# Shaping a minibinder against HypA

## The starting interface

The target is HypA, a bacterial nickel metallochaperone involved in hydrogenase maturation, and the binder is a 92-residue miniprotein. All structures and effects described here are computational predictions, judged at the binding interface rather than measured.

Target sequence: MHEAKLVGDLVSEVEKVALANAAGHVERIRIEIGALSHVMPETLKGHFEILAQGSPAQDAHLDITKSDDHTAKDAFDVRLVSIVVGSAW

Starting binder: SKTITFPNGALNGQVDLESKNKQGKPILIVVKIDEDEKTVTIYIANLDEKDRITDYTEEDLTYEEAKEKVKTFPEDVRGQGEEFLEKNKHKL

Predicted starting complex, target first:
């Protein structure tokens, strides 16, 4: 599992969605990490700070939650839950 | 400001397939691509009556091994498994 690749895909998806909504910047990104996923929040955040430079998501607050519920059906998942974008475009 | 919600926003290069085993019990099959190791990881999890994972197996397979494994998936999800592997073949 490579968090750099995951974060690159995240930044690309967030940029695509921001452009589709005529947003100038992303304010917040919410991510949920399943309990059985091997992804660590700190590593993901570190990669984001590097890979988001120069993008609309550069200054976004990254809100990451790792579940401790190993029985949830989404326990293997890393999910982009939501973003908040600036409306002044 | 505007909030955009992603109800199907899984990010880790995987597909989650819900089905039943041969005894009619619910299962969850997860197929994951690991581009660096050039492997496919397949989880098969048993689900209880409340849709909760009770136990699971994990296999790390080559692309060809994963193709053979997908042939053993329940019929209702086999096509999805095959499609996912073909779509991601270039990463392996």
């Amino acid at each position: 599992m490579h968090e750099a690749k995951l974060v690159g895909d995240l930044v690309s998806e967030v940029e695509k969605v921001a452009l589709a909504n005529a947003a100038g910047h992303v304010e917040r990104i919410r991510i949920e990490i399943g309990a059985l996923s091997h992804v660590m929040p700190e590593t993901l955040k570190g990669h984001f700070e590097i890979l988001a430079q120069g993008s609309p998501a550069q200054d976004a607050h990254l809100d990451i939650t790792k579940s401790d519920d190993h029985t949830a059906k989404d326990a293997f998942d890393v999910r982009l839950v939501s973003i908040v974008v600036g409306s002044a475009w | 400001s505007k909030t955009i919600t992603f109800p199907n926003g899984a990010l880790n290069g995987q597909v989650d397939l819900e089905s039943k085993n041969k005894q009619g019990k619910p299962i969850l099959i997860v197929v994951k691509i690991d581009e660096d190791e050039k492997t496919v990881t397949i989880y098969i999890a048993n689900l209880d009556e409340k849709d909760r994972i009770t136990d699971y197996t994990e296999e790390d397979l080559t692309y060809e091994e994963a193709k053979e494994k997908v042939k053993t998936f329940p019929e209702d999800v086999r096509g999805q498994g095959e499609e996912f592997l073909e779509k991601n073949k270039h990463k392996l």

The binder's first strand pairs with a target strand, with K2, I4 and F6 making backbone hydrogen bonds to target V85, I83 and V81. Binder L11 rests against target L6, L10 and V78. Further strands and a loop meet the target loop carrying T71, K73, F76 and D77, while binder E35 and D36 reach the target's first helix.

Each variant is compared with its parent, the best design up to that point.

## The target's first helix, the K73 loop and the periphery

Following N8D + E35Y, the complex shows improved predicted binding. Binder E35 forms a salt bridge with target K5; tyrosine gives that up but lies against both K5 and target H2. Binder position 8 has no steady contact before or after, and binder K91 comes near the like-charged target K5. The broader packing may help, but neither edit is tested alone. Both are carried forward.

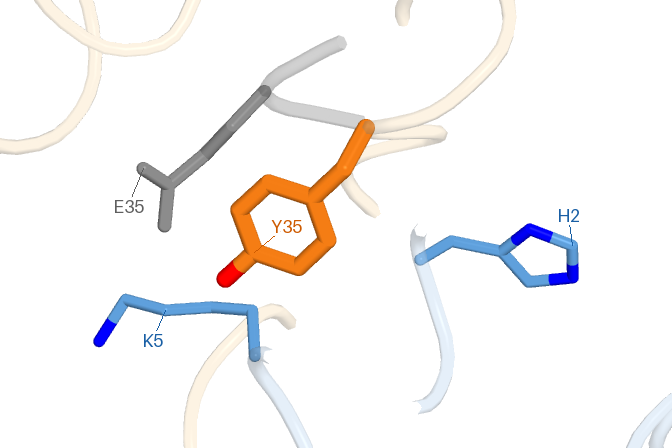
E35Y beside target H2 and K5, with the old side chain in gray, the new one in orange and target residues in blue. In every panel, a dashed line is a polar contact in that particular model; the text goes by what most predictions agree on, which may be fewer bonds.

The L47E variant is predicted to bind far more weakly than the parent. Binder L47, on the fourth strand, packs against target K73, and with glutamate there the complex cannot be placed reliably. A negative charge beside lysine looks attractive, but lysine also has a long hydrocarbon stem. Leucine probably suits this site by covering that stem.

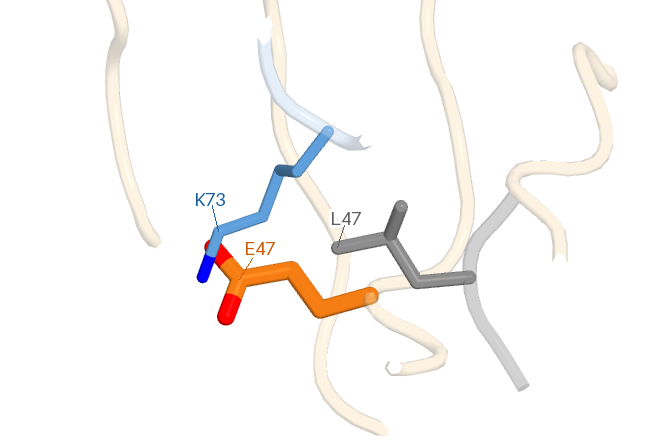
L47E near target K73, with the variant laid onto the earlier design's pose.

If D60E is applied, predicted binding stays about flat. This position on the binder's fifth strand makes no lasting target contact with either acid, so a little extra length has nothing to act on. Binder N12 loses its packing against target D9 at no evident cost. The parent is kept.

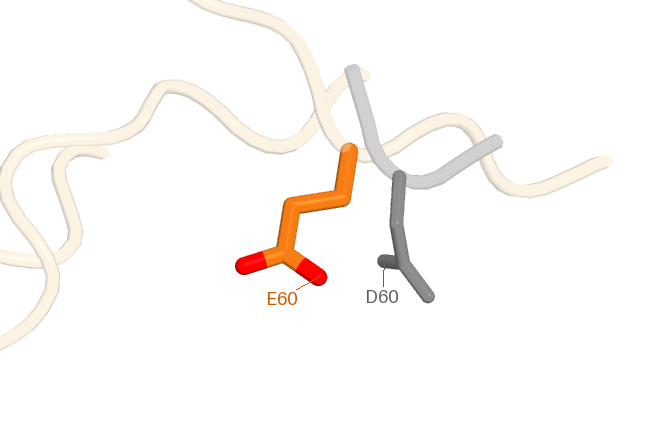
D60E, with no target residue close enough to be drawn.

## Around target F76 and K73

With Y43L in place, the binder plausibly binds worse, according to the prediction. Both tyrosine and leucine at this fourth-strand position touch target F76, but the variant loses the hydrogen bond from binder K32 to the F76 backbone. The larger, flat tyrosine may fit the phenyl ring better and help hold the neighboring contact in place.

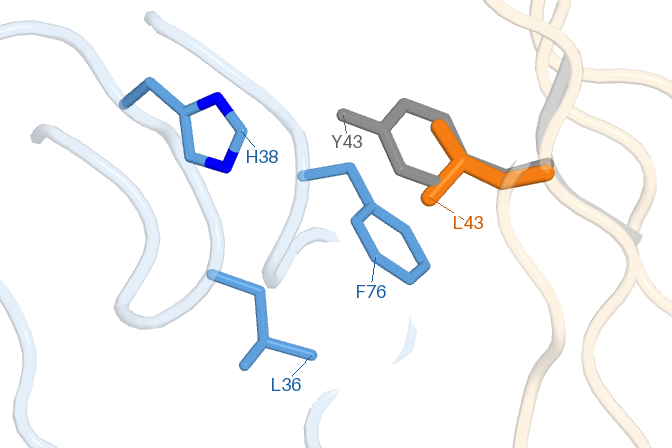
Y43L with target L36, H38 and F76.

When Y35E + L47E is introduced, modelled binding is greatly weakened. The parent's Y35 lies against target H2 and K5, and its L47 against target K73; the variant has no dependable pose from which to read new contacts. L47E alone already has this effect, so we learn little about position 35.

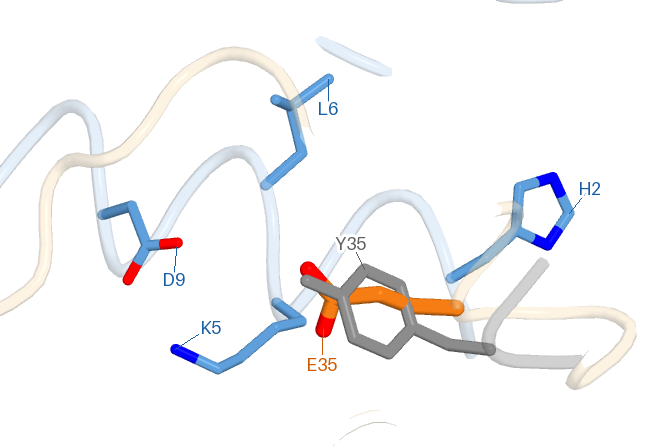
Y35E near target H2, K5, L6 and D9, with the variant laid onto the earlier design's pose.

Following D16R + L47E, predicted binding is severely impaired. Binder D16, on the second strand, sits near the like-charged target D77, so arginine seems a natural partner. Here, however, the pose shifts and neither R16 nor E47 keeps a steady contact. Binder E18 loses its salt bridge and packing with target K73, and binder N12 leaves target D9. With L47E present, arginine's own effect cannot be judged.

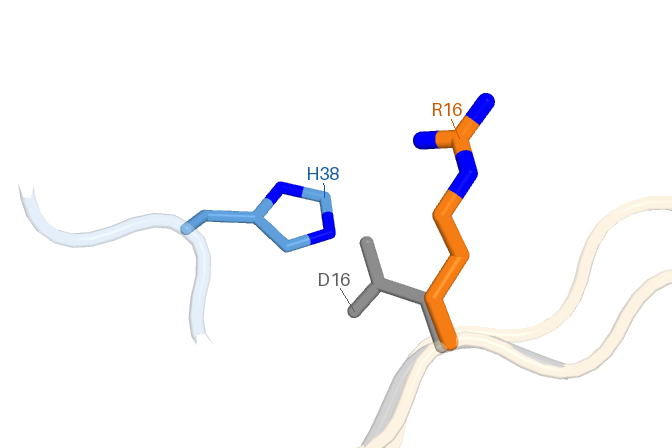
D16R with target H38, showing the old binder laid onto the new pose.

Y35P + Y56E gives a binder expected to bind much more weakly than the parent. Binder Y35 packs against target H2 and K5, and Y56, on the fifth strand, against target L36 and F76. No reliable arrangement emerges after the edits. Proline may distort the binder loop, and glutamate would put a charge against hydrophobic side chains; either could be responsible.

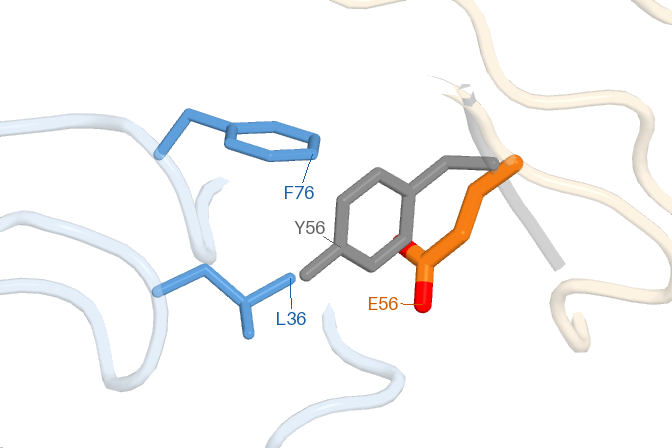
Y56E near target L36 and F76, with the variant laid onto the earlier design's pose.

## The paired strand and the target loop from D69 to D77

If K2L + I53N is applied, predicted binding drops sharply. Binder K2 hydrogen-bonds to target N21 and pairs with the V85 backbone. Binder I53, in a loop, pairs with the target T71 backbone and packs against T71 and F76. The variant's placement is uncertain. Leucine cannot make a side-chain hydrogen bond, and asparagine is a poor substitute for a hydrophobic contact, but their effects cannot be separated.

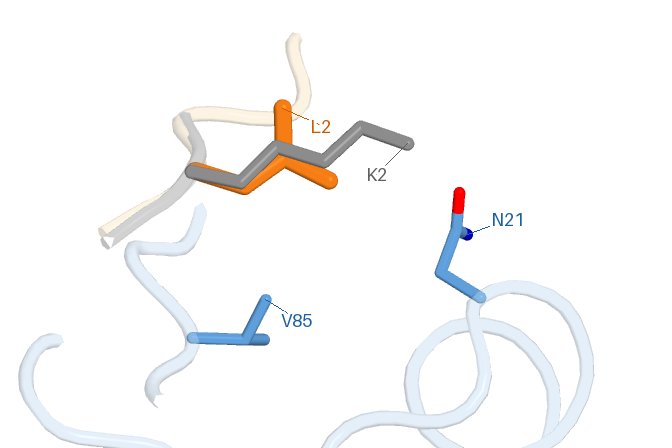
K2L with target N21 and V85.

With D16Q, the prediction is that the binder plausibly binds worse. Locally the edit looks helpful, since the like-charge pairing with target D77 becomes a hydrogen bond. However, binder K32 loses its bond to the target F76 backbone, as it does with Y43L. That loss may outweigh the gain, and removing a repulsion is evidently not sufficient here.

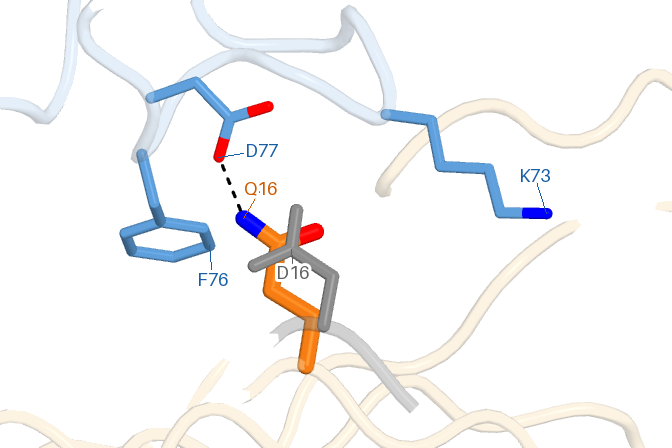
D16Q with target K73, F76 and D77.

When I4D + I53M is introduced, computed binding is much weaker. Binder I4 nestles among target V17, N21, I83 and V85. Aspartate keeps the backbone pairing and the V17 contact, and hydrogen-bonds to N21, but no longer packs against I83 or V85. Binder M53 retains isoleucine's contacts with target T71 and F76.

Elsewhere, binder P7 gains a backbone hydrogen bond to target R79, while binder K2 and N12 lose their contacts with target N21 and D9. Placing a charge in the hydrophobic patch at position 4 is the likelier cause of the decline, though it is not isolated.

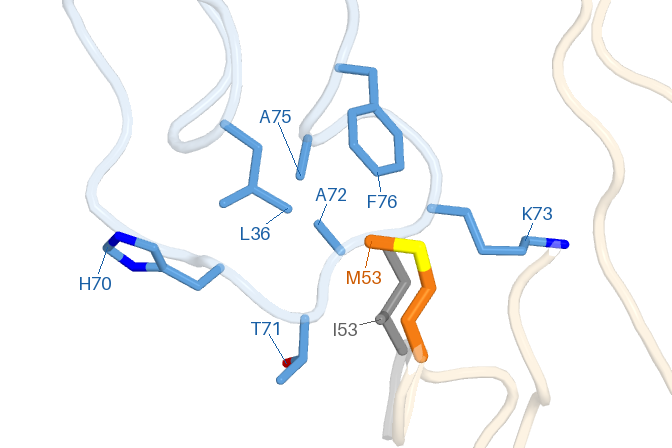
I53M with target L36, H70, T71, A72, K73, A75 and F76.

Following Y43V + R52W, the complex shows far poorer predicted binding. In the parent, Y43 touches target F76, while loop residue R52 forms a salt bridge with target D69 and both hydrogen-bonds to and packs against target T71. The variant cannot be positioned with confidence. Valine offers less surface than tyrosine, and tryptophan cannot form the salt bridge, so both edits may contribute.

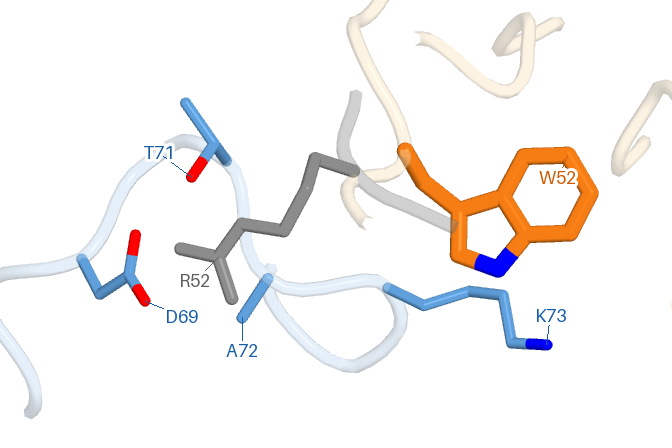
R52W near target D69, T71, A72 and K73, with the variant laid onto the earlier design's pose.

## The binder's sheet facing target K73, F76 and D77

The Q14N + L47R variant is predicted to bind far more weakly than the parent. Binder Q14, on the second strand, hydrogen-bonds to target D77, which the shorter asparagine only grazes. R47 has no stable contact, and binder E18 loses its hold on target K73. New contacts from binder L11 to target L80 and from binder N12 to the target V78 backbone do not compensate. Q14N may share the blame, but poor results with both charges at position 47 suggest a need for nonpolar packing.

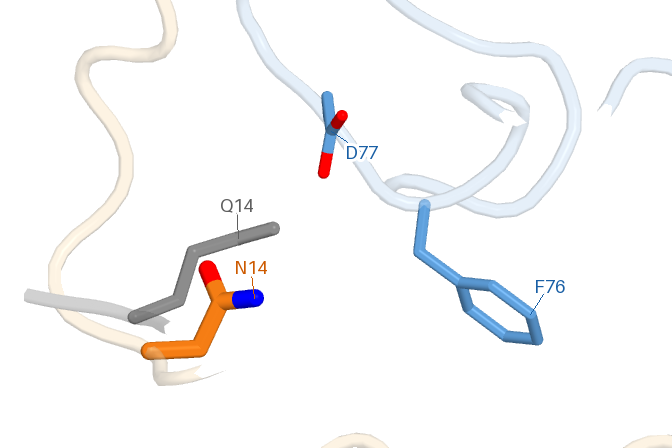
Q14N with target F76 and D77.

If K32Q is applied, predicted binding goes up. Glutamine at this third-strand position keeps the hydrogen bond that lysine makes to the target F76 backbone. Elsewhere, binder S1 gains a hydrogen bond to target E27, L11 packs against target L80, and N12 trades packing on target D9 for a bond to the target V78 backbone. Binder E18 stops packing against target K73 but keeps the salt bridge.

A neutral amide may serve a backbone partner well without the cost of sheltering a charge, although the local contacts alone do not explain the gain. This variant becomes the parent.

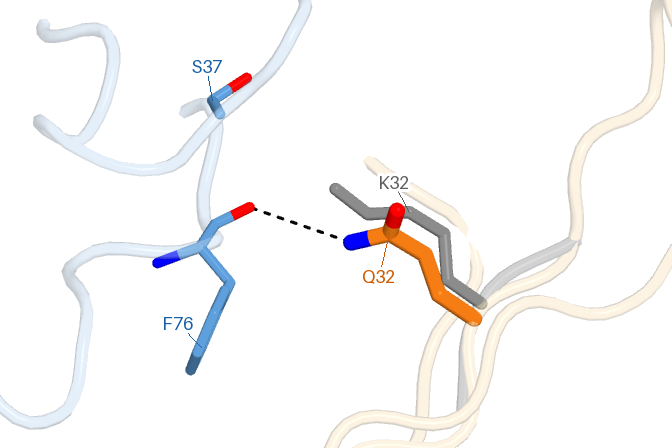
K32Q with target S37 and F76.

With L47E in this new parent, the binder is expected to bind far worse. Leucine's packing against target K73 again gives way to a complex with no trustworthy pose. K32Q does not make the glutamate tolerable.

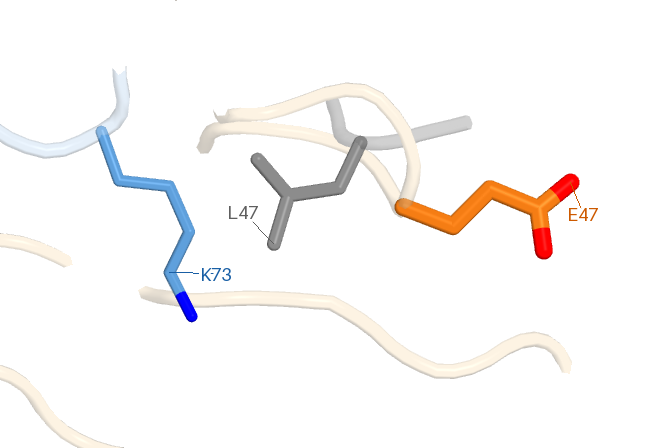
L47E near target K73, with the variant laid onto the earlier design's pose.

When D16R + Y35E is introduced, predicted binding improves. Binder R16 replaces the like-charge pairing with a salt bridge to target D77 and also hydrogen-bonds to the target K73 backbone. At binder position 35, tyrosine by now packs only against target K5; glutamate keeps that contact and restores the salt bridge. Binder D36 gains a bond to the K5 backbone and binder E58 packs against target H38, while binder L11 loses its packing on target V78.

Arginine offers reach and an opposite charge that glutamine lacks, but the credit belongs to the pair of edits. Each appeared earlier alongside L47E, which probably masked any benefit. Both are carried forward.

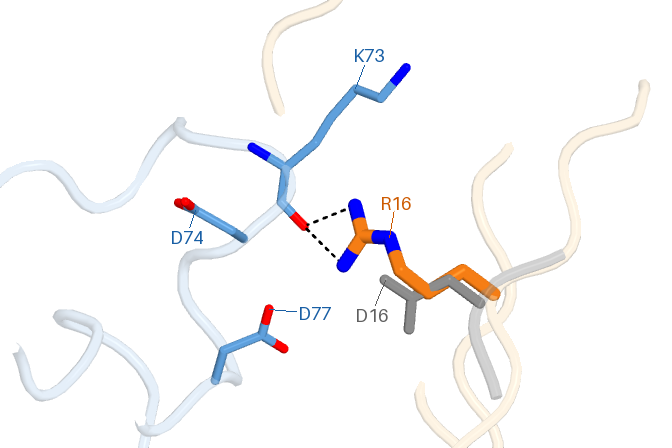
D16R with target K73, D74 and D77.

Following E18K + V30A, modelled binding is greatly impaired. Binder E18, on the second strand, forms a salt bridge with target K73, whereas lysine makes no steady contact. Binder position 30 only brushes target F76 as either valine or alanine. Binder R16, L47 and D51 also lose a hydrogen bond or packing with target K73. Charge reversal probably unsettles this whole site, though V30A could also weaken the binder's sheet. The parent is kept.

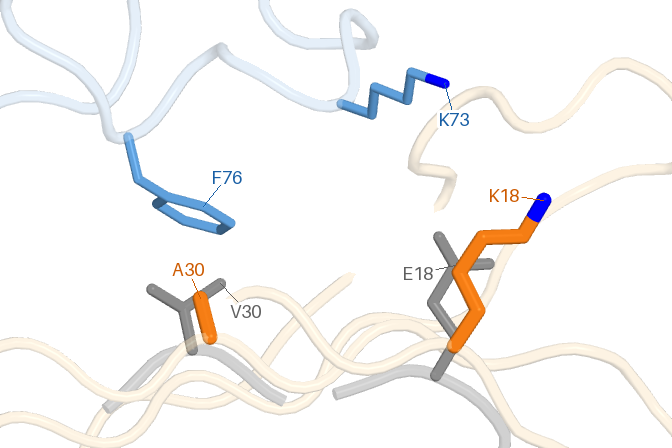
V30A and E18K with target K73 and F76.

## What the HypA surface asks of a binder

The best design carries N8D, D16R and K32Q, with position 35 back to its original glutamate. It is predicted to bind far better than the starting design, and its modelled interface is confident.

Final binder: SKTITFPDGALNGQVRLESKNKQGKPILIVVQIDEDEKTVTIYIANLDEKDRITDYTEEDLTYEEAKEKVKTFPEDVRGQGEEFLEKNKHKL

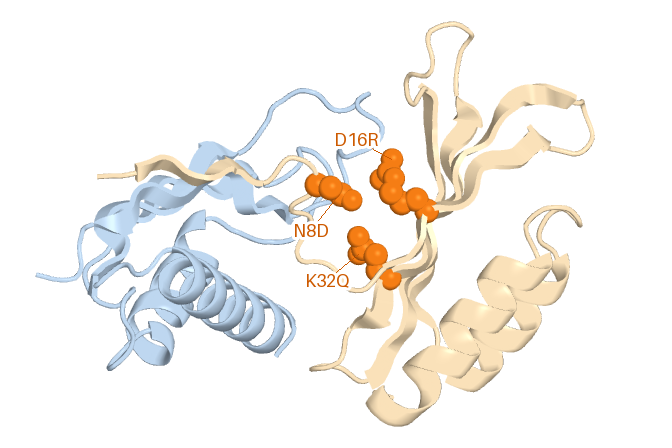
The whole final complex, with the target in pale blue, the binder in pale orange and side chains that differ from the start as orange spheres.

The predictions favor keeping the strand pairing through binder K2, I4 and F6, with hydrophobic side chains at 4, 6 and 11. F6 and L11 are never edited, so their importance is inferred from contacts alone.

Around target K73, they favor nonpolar leucine at binder position 47, together with acids at 18 and 51. Target F76 is best served by tyrosines at binder 43 and 56, isoleucine at 53, and glutamine at 32 for its backbone. Long side chains, binder Q14 and R16, reach target D77, and binder R52 pairs with target D69. Position 35 accommodates glutamate or tyrosine beside target K5, while position 60 accepts either acid.

The clearest things to avoid are glutamate at 47, leucine at 43 and glutamine at 16. Combined edits also argue against charges at 4 or 56 and a positive charge at 18 or 47. Throughout, the predictions favor polar contacts that add to the existing packing without displacing it.